# Nanobody design against a RelE/ParE family toxin

The target is a type II toxin-antitoxin system RelE/ParE family toxin from Bacteroidota.

Target sequence: MALKIEWTANAIEDYKQVVDYLLKEWPLKVAADFVNNLEERVDNLNSFPNIGMASLKDPSIRSIVITKHNKLYYRNSPGKIEILGIFDTRQSPGKNKYD

Starting nanobody, numbered sequentially along the chain: QVQLQESGGGLVQAGGSLRLSCAGSGRTDDISIVAWFRQAPGKEREFVSSISLRTGVIVYRDSVKGRFTIARDNAANAVYLQMNSLKPEDTAVYYCAANDRRDNTFYWGQGTQVTVSS

Backbone model:
Amino acid sequence: MALKIEWTANAIEDYKQVVDYLLKEWPLKVAADFVNNLEERVDNLNSFPNIGMASLKDPSIRSIVITKHNKLYYRNSPGKIEILGIFDTRQSPGKNKYD
Amino acid sequence: QVQLQESGGGLVQAGGSLRLSCAGSGRTDDISIVAWFRQAPGKEREFVSSISLRTGVIVYRDSVKGRFTIARDNAANAVYLQMNSLKPEDTAVYYCAANDRRDNTFYWGQGTQVTVSS
């Protein structure tokens, strides 16, 4: 029943970059809120692996909103969820390799 | 409601190692993130490393990556920071911080001094 949730190296780096930015530019509580919300949304994927919006480029890739500025991208595969990256939605759509 | 106690600081020569411990007591069930910060005299507090207690995801500041290792010991209700290949620029007071996810409350330890001599 439980899915294995795996983080790619790219996703970990994206996570670190968002946290580093928030710690530099925002109160500590904002960085913690981001982490807590992200982890709650990731946990919910165990129960609702198809809740995210499917990518037009690759239907196995889905996205969920974490904050108004960030989407998390994941692949739903048999027996696992693979966290692929976190994209800042204010960037040019051409830089988003998943949409 | 949560108390944090750091230990393991001290004086060490460059290239040496220290292991810091952050032991938690009180109501820790909703602690989701444990992080290490450090502050050198005259400088701003800076992030060092964090571990999510829910997912196990670990983040390191670039300057310590490959030298420091954060780990959780559930049996001891503690988080460790193993610091290897220490440099004089690692000299600082190291603080443990924990976040309670229910109300976004931060708990801080008192800090432990790490001094790295040439």

Every structure and outcome described here is a computational prediction, and none has been measured.

## 1. N99F

Asn99, in the nanobody's CDR3, forms a hydrogen bond with the target's Asn36. Swapping it for phenylalanine is predicted to be strongly deleterious, and the starting design remains the current lead. The mutant cannot be placed reliably on the target, so its contacts are unknown. A phenyl ring cannot replace the amide's hydrogen bond and may be too bulky for the site.

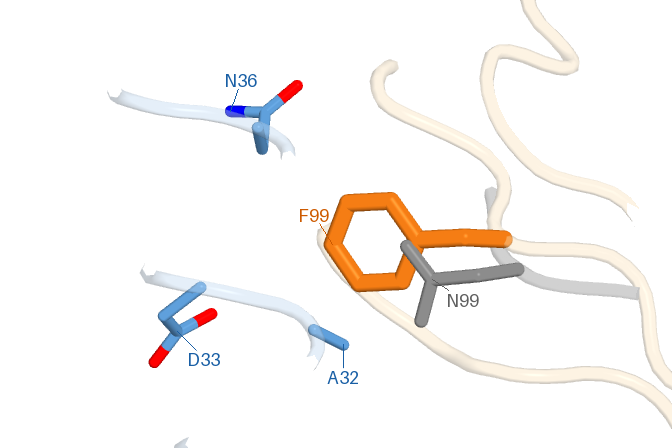
N99F is shown near target Ala32, Asp33 and Asn36, with the old side chain in gray, the new one in orange and target residues in blue. Only one of the repeated predictions is pictured each time, with dashes for its possible hydrogen bonds; a bond that most other predictions lack is treated as absent in the text.

## 2. R101N

The R101N swap shortens another CDR3 residue, Arg101, which rests against the target's Asn36. This mutant comes out far behind in the prediction, with no dependable binding arrangement. Asparagine may be too short to preserve the contact, although the loss of positive charge could also matter.

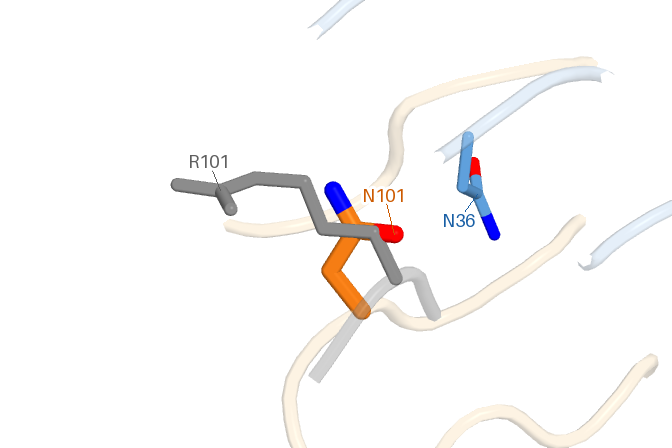
R101N is superimposed on the lead's pose beside target Asn36.

## 3. I33N

In CDR1, Ile33 lies against Ala32 and Val35 on a target helix. With asparagine in its place, the modelled interface deteriorates sharply and the nanobody's position becomes uncertain. The likely reason is that a polar amide gives up hydrogen bonds to water when buried, and these nonpolar target side chains offer none in return.

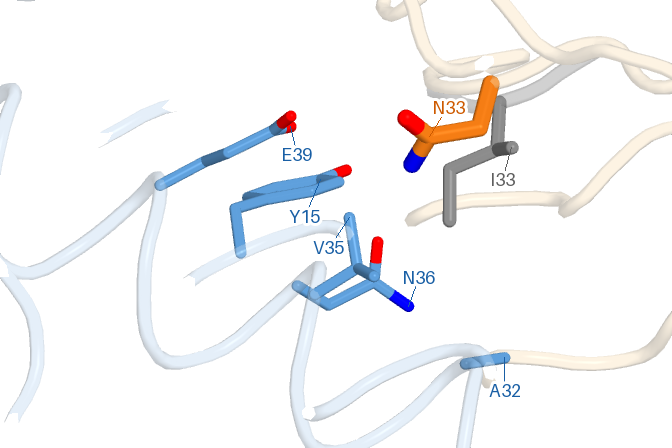
I33N is superimposed on the lead's pose among target Tyr15, Ala32, Val35, Asn36 and Glu39.

## 4. I33M

Methionine now replaces Ile33, offering the target's Ala32 and Val35 a flexible, unbranched hydrophobic chain. The mutant is predicted to bind more weakly than the current lead, though the setback is smaller than with asparagine. Its contacts cannot be assigned with confidence. The comparison suggests that nonpolar character helps here, but that isoleucine's compact, branched shape matters too.

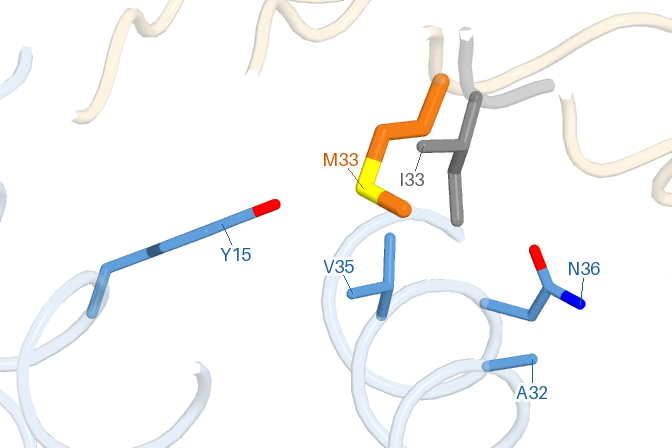
I33M is shown with target Tyr15, Ala32, Val35 and Asn36.

## 5. N104D

Asn104 in CDR3 touches the target's Lys29 and hydrogen-bonds to its backbone. Aspartate has almost the same shape but carries a negative charge. The swap is predicted to be highly deleterious, and no trustworthy model of the complex emerges. Aspartate lacks the amide's hydrogen bond donor, so loss of the backbone bond is a plausible cause.

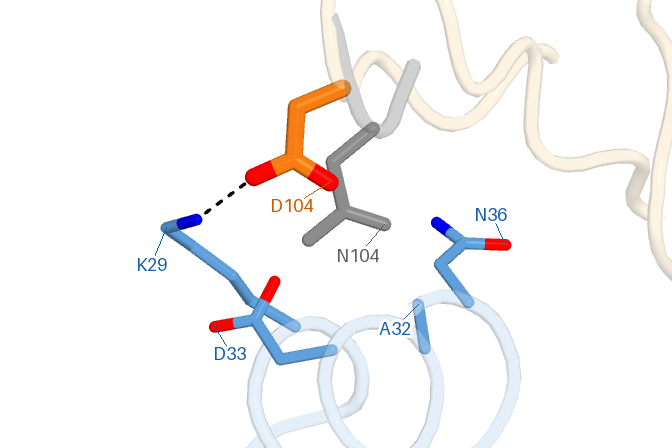
N104D is shown near target Lys29, Ala32, Asp33 and Asn36.

## 6. N99D

This mutant changes the nanobody's Asn99, a hydrogen bond partner of target Asn36, to aspartate. It falls far behind the current lead in the prediction and has no well-defined placement. Since both a bulky ring and an acid of matching size fare badly, the site probably depends on a small, neutral amide that can donate as well as accept hydrogen bonds.

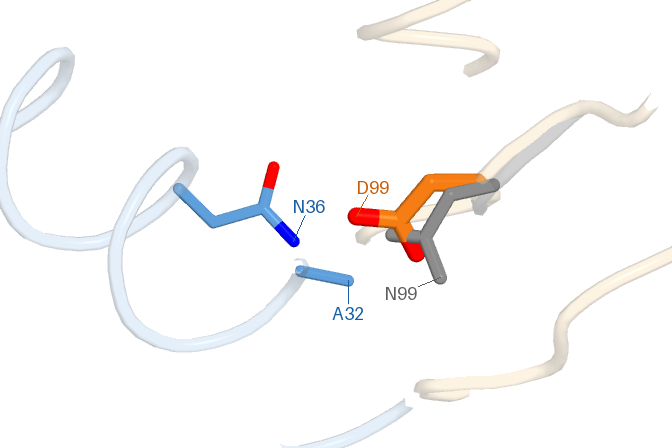
N99D is superimposed on the lead's pose beside target Ala32 and Asn36.

## 7. R54V

Arg54 in CDR2 forms a salt bridge with the target's Asp43. When valine takes its place, the modelled interface deteriorates, and the binding geometry is too uncertain to read. Valine has neither the reach nor the charge for that bridge. A positive side chain probably suits this stretch of target helix, which also carries Glu39 and Glu40.

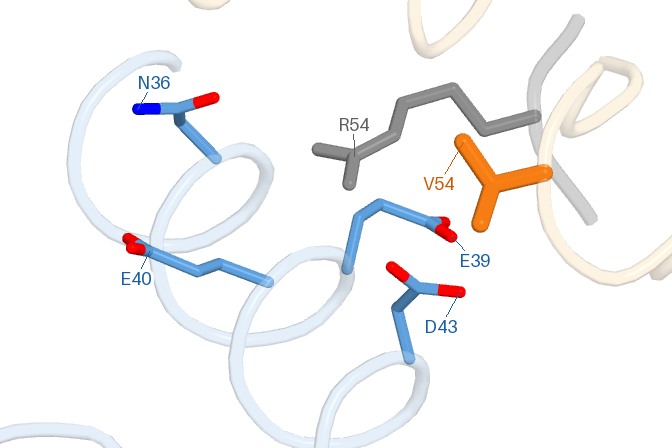
R54V is shown with target Asn36, Glu39, Glu40 and Asp43.

## 8. I33D

The I33D swap puts an acid where the nanobody's Ile33 meets target Ala32 and Val35. Predicted binding is much weaker, and the starting design stays the current lead. Although the mutant yields no reliable contacts, burying a charge against nonpolar groups is generally costly, and the target's nearby Glu39 could add repulsion.

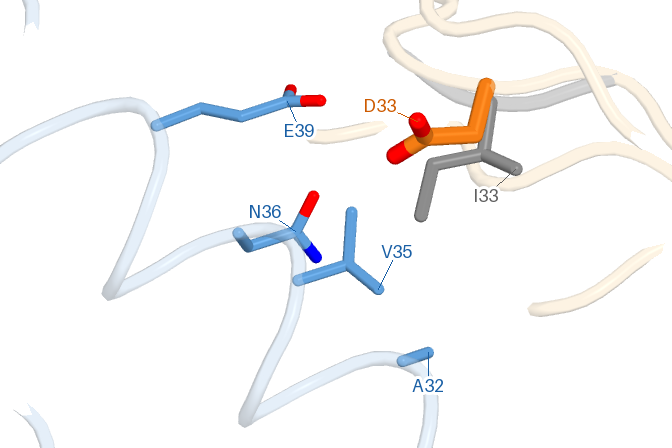
I33D is superimposed on the lead's pose near target Ala32, Val35, Asn36 and Glu39.

## 9. S32N

Ser32 in CDR1 hydrogen-bonds to the target's Asn36. Swapping it for asparagine is predicted to be beneficial, and this mutant becomes the current lead. The new amide keeps the bond to Asn36 and adds one to target Glu39, while the nanobody's Arg54 now lies against Asp43 as well as pairing with its charge. The longer side chain probably helps by spanning polar residues on neighboring turns of the helix.

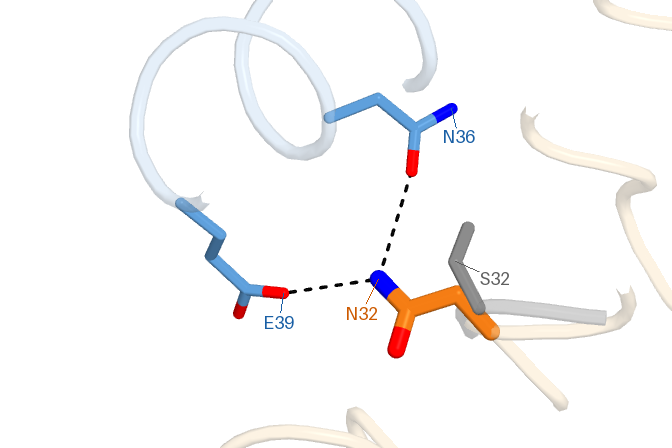
S32N is shown with target Asn36 and Glu39.

## 10. V57F

Val57 in CDR2 touches the target's Tyr15. With phenylalanine here and S32N retained, the modelled interface improves, making the double mutant the current lead. The ring keeps the Tyr15 contact and reaches Trp7 on a target strand, and this wider hydrophobic coverage probably explains the gain. Nearby nanobody residues adjust: Arg54 shifts its close contact from target Asp43 to Glu39 while keeping the salt bridge, and Val59 loses touch with target Tyr15 and Lys16.

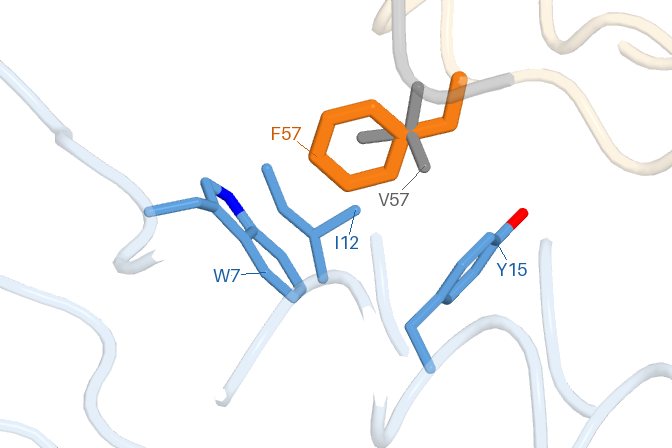
V57F is shown with target Trp7, Ile12 and Tyr15.

## 11. F57I

The nanobody's new Phe57, lying against target Trp7 and Tyr15, is swapped for isoleucine. The change is predicted to be neutral, so the current lead keeps phenylalanine. Isoleucine preserves both contacts and also touches target Ile12, while the nanobody's Arg54 no longer rests against Glu39. An aromatic ring therefore seems unnecessary. What both residues offer over valine is a larger hydrophobic side chain that reaches Trp7.

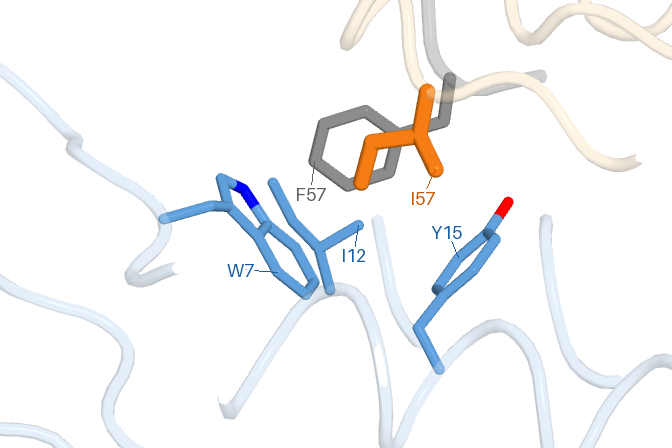
F57I is shown with target Trp7, Ile12 and Tyr15.

## 12. N99F

Phenylalanine again replaces the nanobody's Asn99, this time in the lead carrying S32N and V57F, where the amide still bonds to target Asn36. The mutant comes out far behind in the prediction and cannot be positioned with confidence. The gains in CDR1 and CDR2 apparently do not make up for trading this polar contact for a bulky ring.

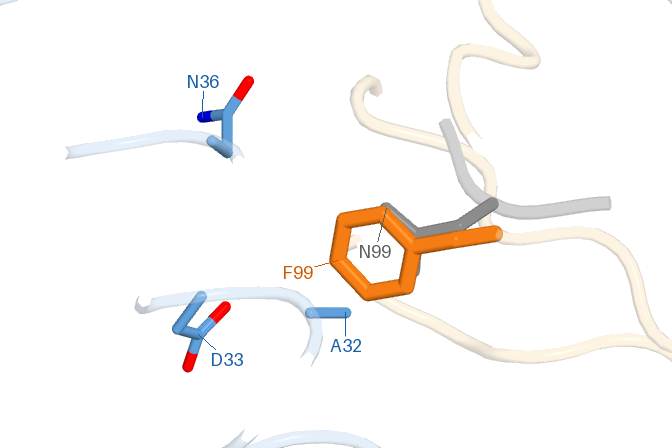
N99F is shown in the double mutant near target Ala32, Asp33 and Asn36.

## 13. S52T

Ser52 in CDR2 hydrogen-bonds to the target's Glu39, and threonine keeps the hydroxyl while adding a methyl group. This mutant is predicted to bind more weakly, so serine stays. Thr52 retains the bond and presses against Glu39, whereas the nanobody's Arg54 loses its contact with that residue. The contacts do not readily explain the result, since F57I loses the same Arg54 contact at no apparent cost. The methyl may crowd a tight site.

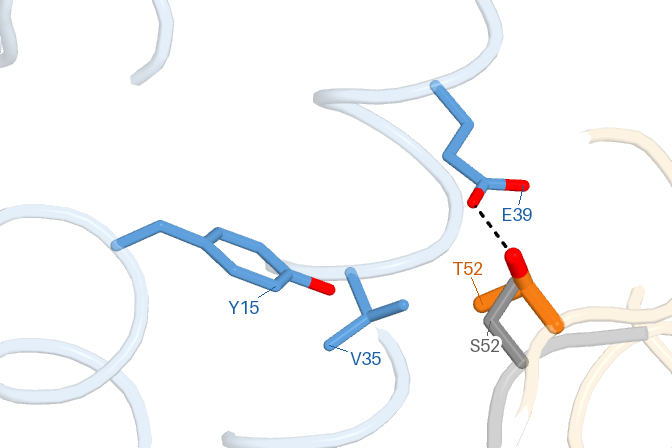
S52T is shown with target Tyr15, Val35 and Glu39.

## 14. N104D

The N104D swap is now made in the double mutant, whose Asn104 touches target Lys29 and bonds to its backbone. The modelled interface deteriorates severely, and the current lead stands. This time the contacts can be read: Asp104 still touches Lys29 and forms a salt bridge with it, and the nanobody's Asn99 gains a contact with target Ala32. However, the backbone bond is gone, and the new carboxylate sits close to the target's Asp33. That loss and the like-charge repulsion probably outweigh the salt bridge.

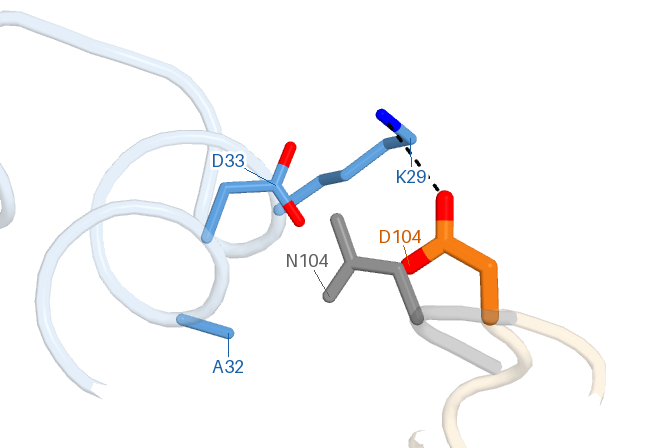
N104D is shown in the double mutant with target Lys29, Ala32 and Asp33.

## 15. F106L

Phe106 in CDR3 covers the target's Leu28, Lys29 and Ala32. Leucine is also hydrophobic, but smaller and not flat. The swap is predicted to be strongly deleterious, leaving no credible bound arrangement, and is not kept. The broad ring may be needed to span this surface, in contrast to nanobody position 57, where an aliphatic side chain serves about as well.

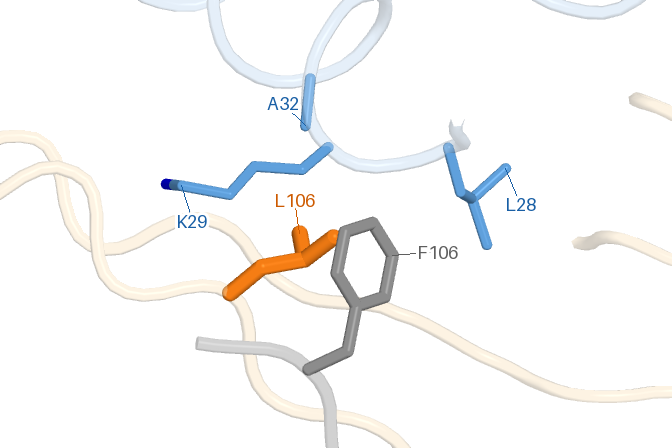
F106L is shown with target Leu28, Lys29 and Ala32.

## 16. I33A

Alanine trims the nanobody's Ile33, the partner of target Ala32 and Val35, to a methyl group. The mutant is predicted to bind far more weakly than the current lead, and its placement is unresolved. It probably leaves a gap against the helix. Together with the asparagine, aspartate and methionine mutants, this suggests that the site needs hydrophobicity, sufficient volume and a matching shape.

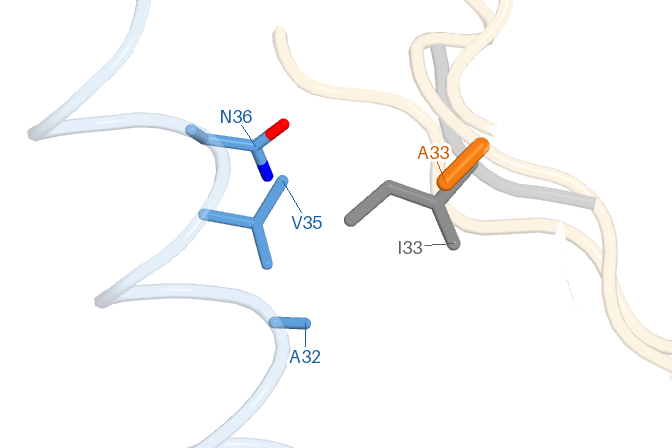
I33A is superimposed on the lead's pose near target Ala32, Val35 and Asn36.

## 17. T55I

In the current lead, Thr55 of CDR2 both touches and hydrogen-bonds to the target's Glu39. Swapping it for isoleucine is neutral in the prediction, and threonine is retained. Ile55 stays against Glu39 but loses the hydrogen bond. That bond may be dispensable because the nanobody's Asn32 and Ser52 also engage Glu39, or extra nonpolar surface may offset its loss.

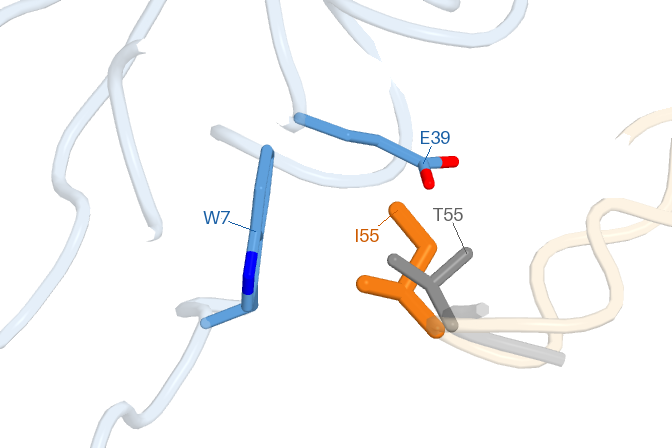
T55I is shown with target Trp7 and Glu39.

## What the target wants from a binder

The best design carries S32N and V57F. It comes out far ahead of the starting nanobody in the prediction, although confidence in its modelled interface is only moderate.

Final sequence: QVQLQESGGGLVQAGGSLRLSCAGSGRTDDINIVAWFRQAPGKEREFVSSISLRTGFIVYRDSVKGRFTIARDNAANAVYLQMNSLKPEDTAVYYCAANDRRDNTFYWGQGTQVTVSS

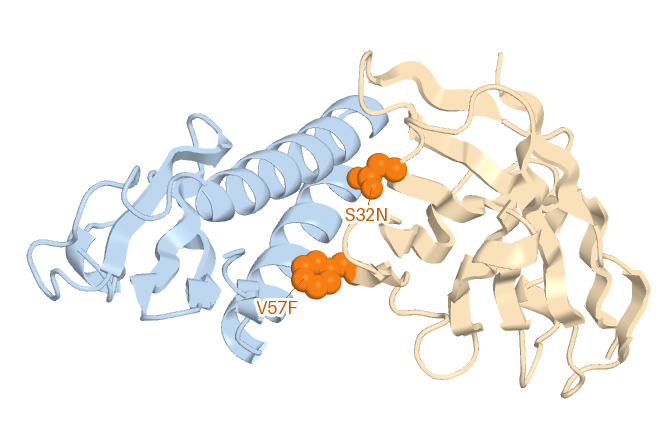
The final complex is shown with the target in pale blue, the nanobody in pale orange and the S32N and V57F side chains as orange spheres.

On the target's nonpolar surfaces, the predictions favor closely fitting hydrophobic side chains: Ile33 against target Ala32 and Val35, Phe106 across Leu28, Lys29 and Ala32, and phenylalanine or isoleucine at nanobody position 57 to reach Trp7 and Tyr15. The nanobody's Phe37 and Trp108 also meet target Leu28, Phe47 meets Leu23 and Val59 meets Val19, but no swap tests their importance.

Around the target's Asn36 and Glu39, the predictions favor neutral hydrogen-bonding groups, with asparagine at nanobody positions 32 and 99 and serine at 52. Position 55 accepts threonine or isoleucine. The nanobody's Asn104 is preferred for its bond to the backbone of target Lys29, as are Arg54 opposite target Asp43 and Arg101 beside target Asn36.

The predictions argue against acids at nanobody positions 33, 99 and 104, even where a salt bridge can form. They also disfavor added bulk at 52 and 99, smaller side chains at 54, 101 and 106, and every tested replacement for Ile33.